Fitting a minibinder to an archaeal methyltransferase domain protein

The binder covers a largely hydrophobic patch of helices and loops, rich in aromatic side chains, on a methyltransferase domain protein from Archaea. All structures and outcomes described here are computed predictions, plausible but untested by experiment.

Target sequence: MGKKLNIGSGNDYKEGFVNLDCNKNLKADIYANLEKKWPFPDNSFDYIYASNIIEHFENIHFICDELHRVAKNGAIIEIIVPHYTGRHAFKILQHKTYFGIGTFGDYTKESVERFYPIKFDVLKERLWFFRPRYRLSFINGFFNLSKKWMAISERFNPFGFDEIYYKLKVVK

Starting binder, 78 residues: GRRRDDDDDEKLIEKLMKEFKKLFKETKDIDKNGDFNDENVRKLFREFVKIFFKLLRFGFPRFDFFDDDDDDDDDDDD

Modelled complex:
Amino acid sequence: MGKKLNIGSGNDYKEGFVNLDCNKNLKADIYANLEKKWPFPDNSFDYIYASNIIEHFENIHFICDELHRVAKNGAIIEIIVPHYTGRHAFKILQHKTYFGIGTFGDYTKESVERFYPIKFDVLKERLWFFRPRYRLSFINGFFNLSKKWMAISERFNPFGFDEIYYKLKVVK
Amino acid sequence: GRRRDDDDDEKLIEKLMKEFKKLFKETKDIDKNGDFNDENVRKLFREFVKIFFKLLRFGFPRFDFFDDDDDDDDDDDD
């Protein structure tokens, strides 16, 4: 039974999680400015969920540092953000960072340039043409048939993708 | 006006799902064979676009393509 963190809980308060948000007008367990050191000890969480939040920060490296710091070795982090090809990525003025296949690659052992310490293994990336809760979300399967086809799809899909999903494993 | 039968809509969606399934299989076969050349990729996306437009014509946009708020639509007489 591990501790679970929900970052930027907003309207998505999750029972059984520590729900963190900066907006005191929204329901959360802990309120903090996410651009400063998060109010948790090192190695606190076995699981972190971050939906539609990290794209709001200019200093994504700080966010990745804090994700890595507060998570235990081997912890799972699930992230959902607007995909850079979708209208939603550019609709909101608060969006400051853009995401696609390979965005977290600089923090993995597969990094070619090795500018950053290894922080994560990328276990999964998924392009979401439709959000999973929709009836026709089976269409996402077409775009995610393989890693190679995902890269092709990202380039050639004329409609764009709403969101991209990442599943990361923390490496310490 | 009179509403379209829900059974007819379900049959149409099921048919379109079968069309997507054929496209998935074709794409998977091309992937296995390493045959993602420009011509094959364009063909696969043309087929995707054709199937997707069929969904759009039959009221598919009731899904949340429009950001934020819903559009409650009037009944259609077709």

Each trial makes mutations in the best binder so far, called the template, and is compared with it.

Problem 1. What do Met17Lys and Phe52Tyr do?

Solution. Predicted affinity is higher, and this variant becomes the template. In the binder's first helix, Lys17 still lies against target Phe138, plausibly through its hydrocarbon stem. In the second helix, Tyr52 keeps target Phe129 and Phe159 but loses Phe130. The binder shifts, bringing its Ile13 against target Arg135. Neither mutation can be credited alone.

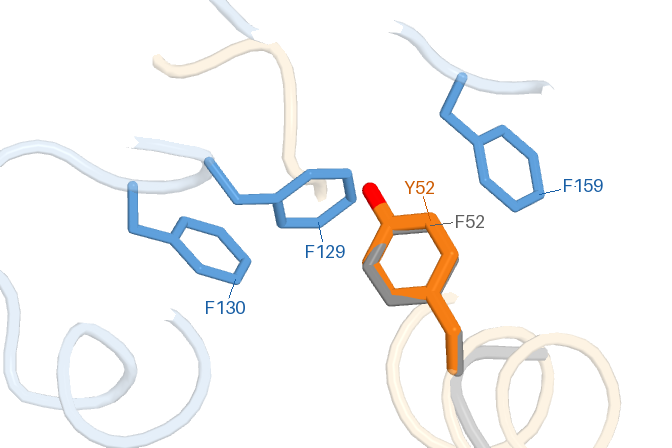
Phe52Tyr, with the old side chain gray, the new one orange, and target Phe129, Phe130 and Phe159 blue. Here and below, any dashes link polar atoms that lie close in one sampled model; the text counts only contacts that most of the models share.

Problem 2. What follows from Asp31Leu, Tyr52Trp and Asp71Trp?

Solution. The modelled interface deteriorates, so the template stays. Binder position 31 trades a hydrogen bond to target Ser146 for contact with Trp149. The larger Trp52 adds target Phe130 and Ile139, while Trp71, in the acidic tail, has no lasting partner. The lost hydrogen bond or the extra bulk may outweigh the added contacts.

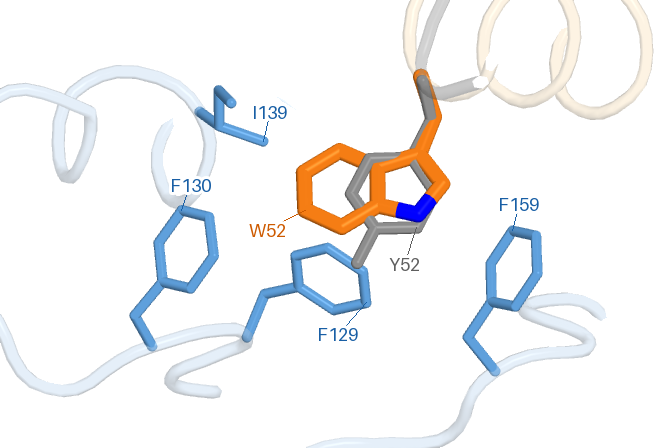
Tyr52Trp with target Phe129, Phe130, Ile139 and Phe159.

Problem 3. How does the binder fare with Phe45Tyr and Leu55Gln?

Solution. Predicted affinity is far lower, and both are dropped. In the template's second helix, Phe45 nestles among target Phe143, Trp149 and Phe156, and Leu55 meets target Leu136. The variant cannot be placed reliably, but both mutations introduce polar groups at oily sites, where shedding water is probably costly.

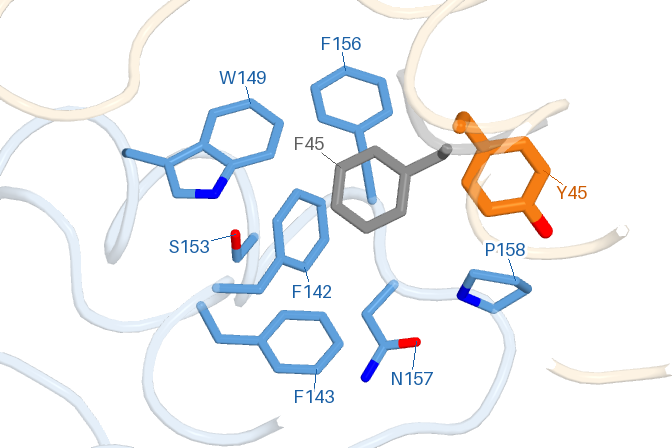
Phe45Tyr, overlaid on the template's pose, with target Phe143, Trp149 and Phe156.

Problem 4. What happens with Ile13Val, Phe48His and Asp72Glu?

Solution. The modelled interface deteriorates sharply, and the template stands. Binder Phe48 had been surrounded by target Phe129, Ile139, Phe142, Phe143 and Phe159, while Ile13 met target Arg135 and Asp72 grazed target Arg131. The new contacts are uncertain. A smaller, polar histidine seems ill suited to that hydrophobic cluster, though it is not tested alone.

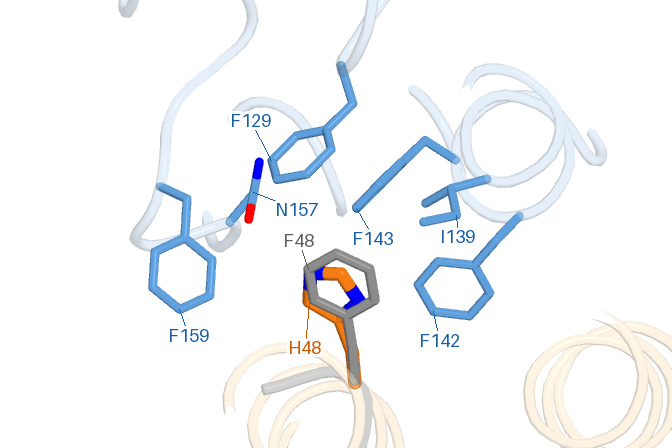
Phe48His with target Phe129, Ile139, Phe142, Phe143 and Phe159.

Problem 5. What is the effect of Val49Ser, Phe60Met and Asp64Glu?

Solution. Predicted affinity is about the same, and none is kept. Ser49 touches target Phe159 as valine did, and loop position 60 moves from target Leu136 to Phe130. Neither acid at binder position 64 holds a contact.

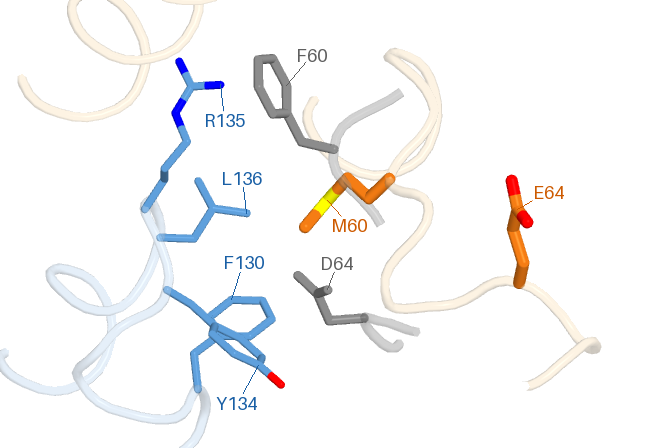
Phe60Met and Asp64Glu with target Phe130, Tyr134, Arg135 and Leu136.

Problem 6. Where do Leu23Ala and Lys28Glu lead?

Solution. They give lower predicted affinity and are set aside. In the first helix, Ala23 still reaches target Phe142, but Glu28 only brushes target Leu145, where lysine had rested. Binder Thr27 loses target Phe142, and binder Val41 loses target Trp149 and Phe156. Having less hydrocarbon at the mutated sites may loosen the surrounding fit.

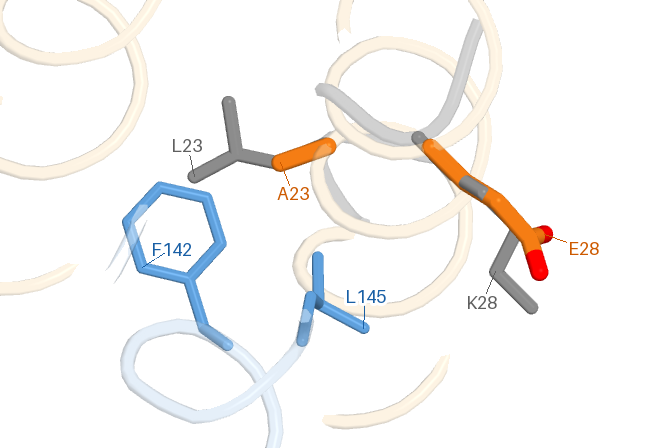
Leu23Ala and Lys28Glu with target Phe142 and Leu145.

Problem 7. What comes of pairing Leu23Lys with Phe45Tyr?

Solution. Predicted affinity is much lower, leaving the template unchanged. No dependable pose emerges. Lys23 brings a charge where leucine met target Phe142, and Tyr45 again adds a hydroxyl to the ring that sat beside target Trp149. Two large losses now cast suspicion on Phe45Tyr, although each involves another mutation.

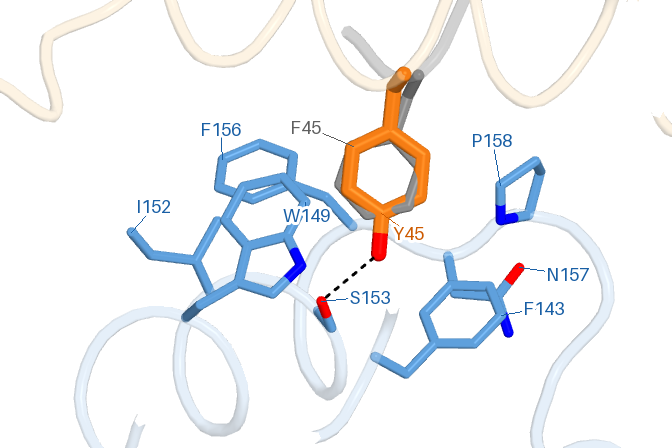
Phe45Tyr with target Phe143, Trp149, Ser153 and Phe156.

Problem 8. How do Phe36Asn, Val41Leu and Phe66Leu affect the design?

Solution. The modelled interface deteriorates greatly, and all are discarded. In the template, Phe36 and Val41 together cover target Trp149 and Ile152, and Phe66 meets target Tyr134. Polar asparagine or the reshaped hydrophobic side chains could spoil this cover, but the variant's placement is too uncertain to tell.

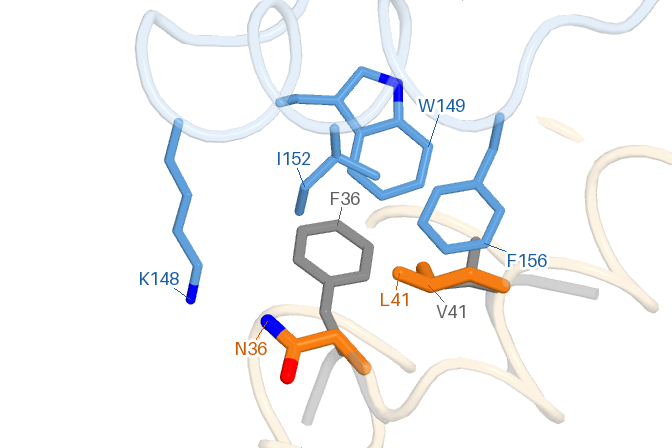
Val41Leu and Phe36Asn with target Lys148, Trp149, Ile152 and Phe156.

Problem 9. What happens with Phe24Ala and Val41Ile?

Solution. The modelled interface improves, and both enter the template. Binder position 24 leaves target Gly141 and Phe142 for Leu145, while Ile41 keeps target Ile152 and Phe156 but loses Trp149. As the binder shifts, its Leu16 gains target Phe138, and its Phe20 gains target Phe142 as Thr27 loses it. Removing a bulky ring may let the first helix settle, though Ile41 could also contribute.

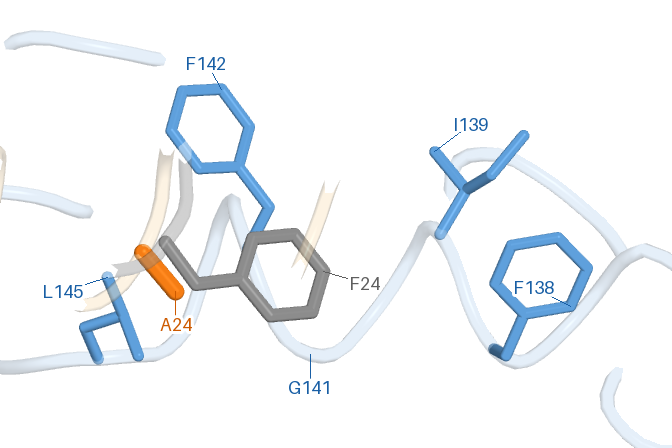
Phe24Ala with target Gly141, Phe142 and Leu145.

Problem 10. What follows from Phe20Met, Phe36Leu and Asp73Gly?

Solution. Predicted affinity is higher, and all three are carried forward. Flexible Met20 retains target Phe138, Ile139 and Phe142. Leu36 keeps target Trp149 but releases Lys148 and Ile152, and tail position 73 remains unengaged. Binder Asp31 exchanges its hydrogen bond to target Ser146 for a salt bridge with Lys148, perhaps given room by the smaller Leu36. Binder Ile41 and Arg42 gain target Trp149 and Phe156, respectively. Each mutation's share is unknown.

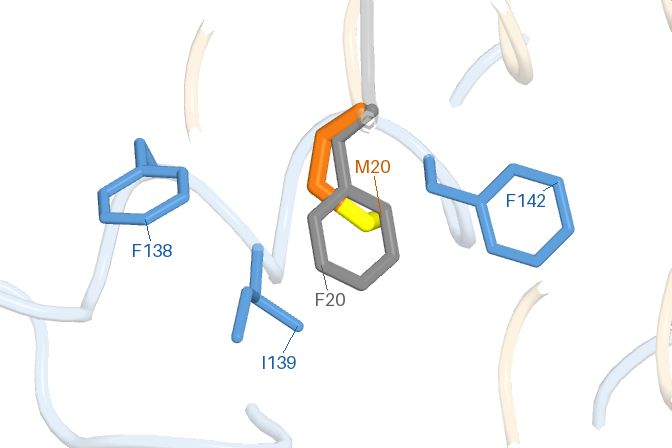
Phe20Met with target Phe138, Ile139 and Phe142.

Problem 11. What do Asp69Val and Asp70Ile do?

Solution. The modelled interface is about as good as before, so the template remains. Binder Asp69 had only skimmed target Arg131, position 70 had no stable partner, and neither hydrophobic replacement finds one.

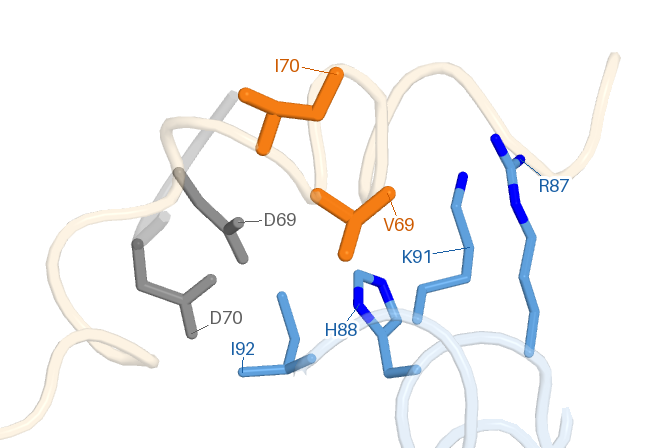
Asp69Val and Asp70Ile, with the template overlaid on the new pose, and target Arg87, His88, Lys91 and Ile92.

Problem 12. How does Asp70Ile fare alongside Asp72Ser?

Solution. Predicted affinity holds roughly level, and neither is adopted. These tail positions make no lasting target contact before or after, which probably explains their tolerance.

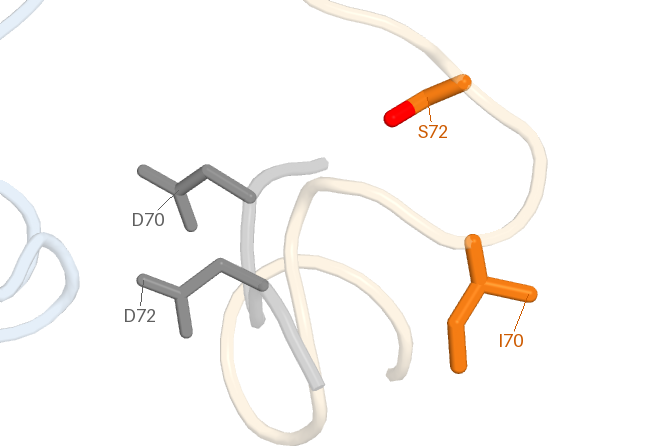
Asp70Ile and Asp72Ser, with the template overlaid on the new pose.

Problem 13. What results from Val49Thr with Asp70Ile?

Solution. There is no clear change in predicted affinity, and the template is retained. Threonine, shaped like valine, preserves the contact with target Phe159, and Ile70 just grazes target Asn11. A new salt bridge from binder Asp9 to target Arg135 brings no evident net gain.

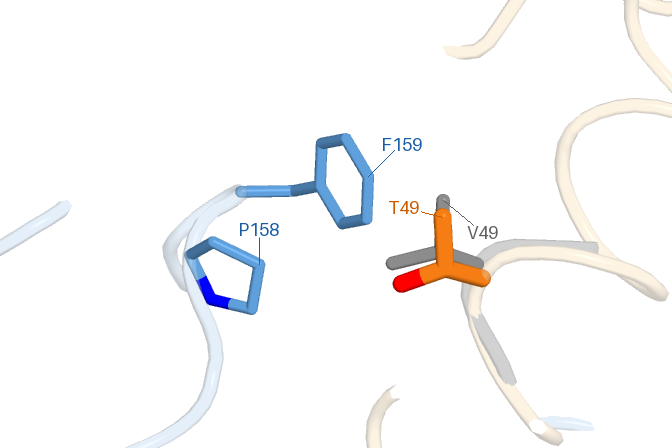
Val49Thr with target Pro158 and Phe159.

Problem 14. What is the effect of Asp31Val, Arg57Gln and Asp70Ile?

Solution. The modelled interface deteriorates, so none is kept. Val31 rests on target Trp149 but cannot form the salt bridge to Lys148, and binder positions 57 and 70 remain unengaged. Binder Thr27 and Leu36 gain contacts, while Ile41 and Arg42 lose some. As in trial 2, the likely cost is replacing Asp31's polar interaction, though neither trial isolates it.

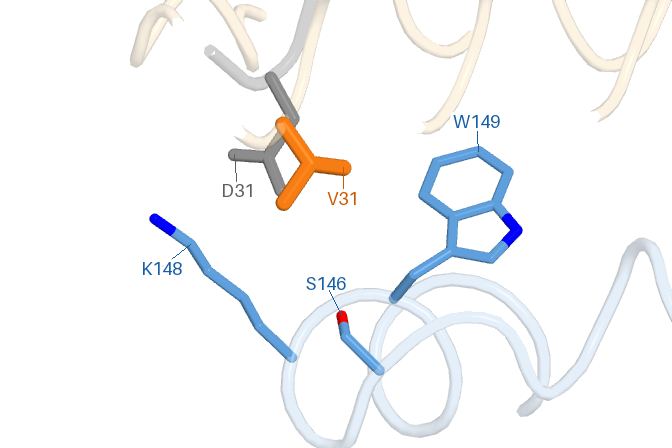
Asp31Val with target Ser146, Lys148 and Trp149.

Problem 15. Where do Asp69Asn and Asp74Glu lead?

Solution. Predicted affinity is essentially unchanged, and the template stays. Binder position 69 loses its faint touch on target Arg131, and position 74 has no steady partner either way.

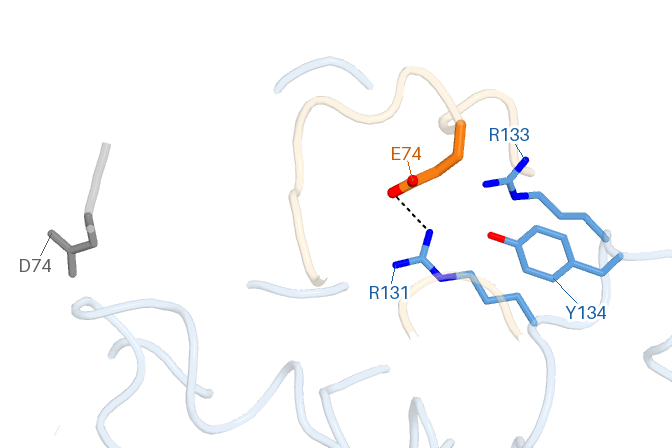
Asp74Glu, with the template overlaid on the new pose, and target Arg131, Arg133 and Tyr134.

The best design comes from trial 10, with far higher predicted affinity than the start and a confidently modelled interface. It carries Met17Lys, Phe20Met, Phe24Ala, Phe36Leu, Val41Ile, Phe52Tyr and Asp73Gly.

Final binder: GRRRDDDDDEKLIEKLKKEMKKLAKETKDIDKNGDLNDENIRKLFREFVKIYFKLLRFGFPRFDFFDDDDDDGDDDDD

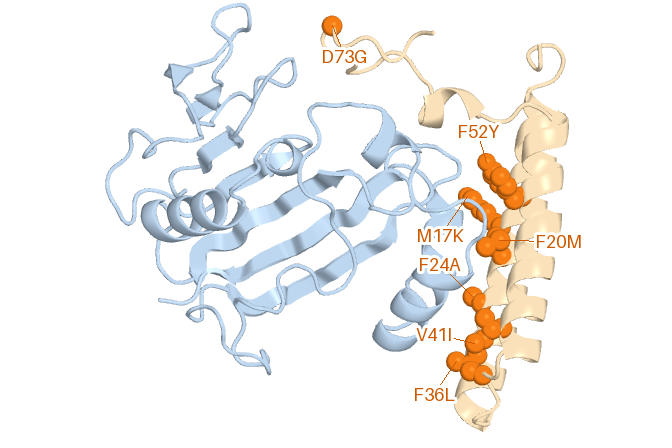
The final complex, with the target pale blue, the binder pale orange, and side chains that differ from the start as orange spheres.

The predictions favor a hydrophobic core, with binder Phe45 and Phe48 set among the target's aromatic rings and Tyr52 beside target Phe129 and Phe159. Along target Phe138 to Leu145, they favor moderate or small nonpolar side chains, as in binder Met20, Leu23 and Ala24. Aliphatic binder residues at 36, 41 and 44 cover target Trp149, Leu55 covers target Leu136, and an acid at 31 pairs with target Lys148. Binder position 49 accepts small polar residues, and the acidic tail seems to matter little.

Because the mutations come in groups, what to avoid is an inference. The predictions disfavor added polarity at binder positions 45 and 48, and possibly at 23, 36 and 55, along with hydrophobic replacements for Asp31. Even on this aromatic surface, they favor side chains that fit over those that are simply larger.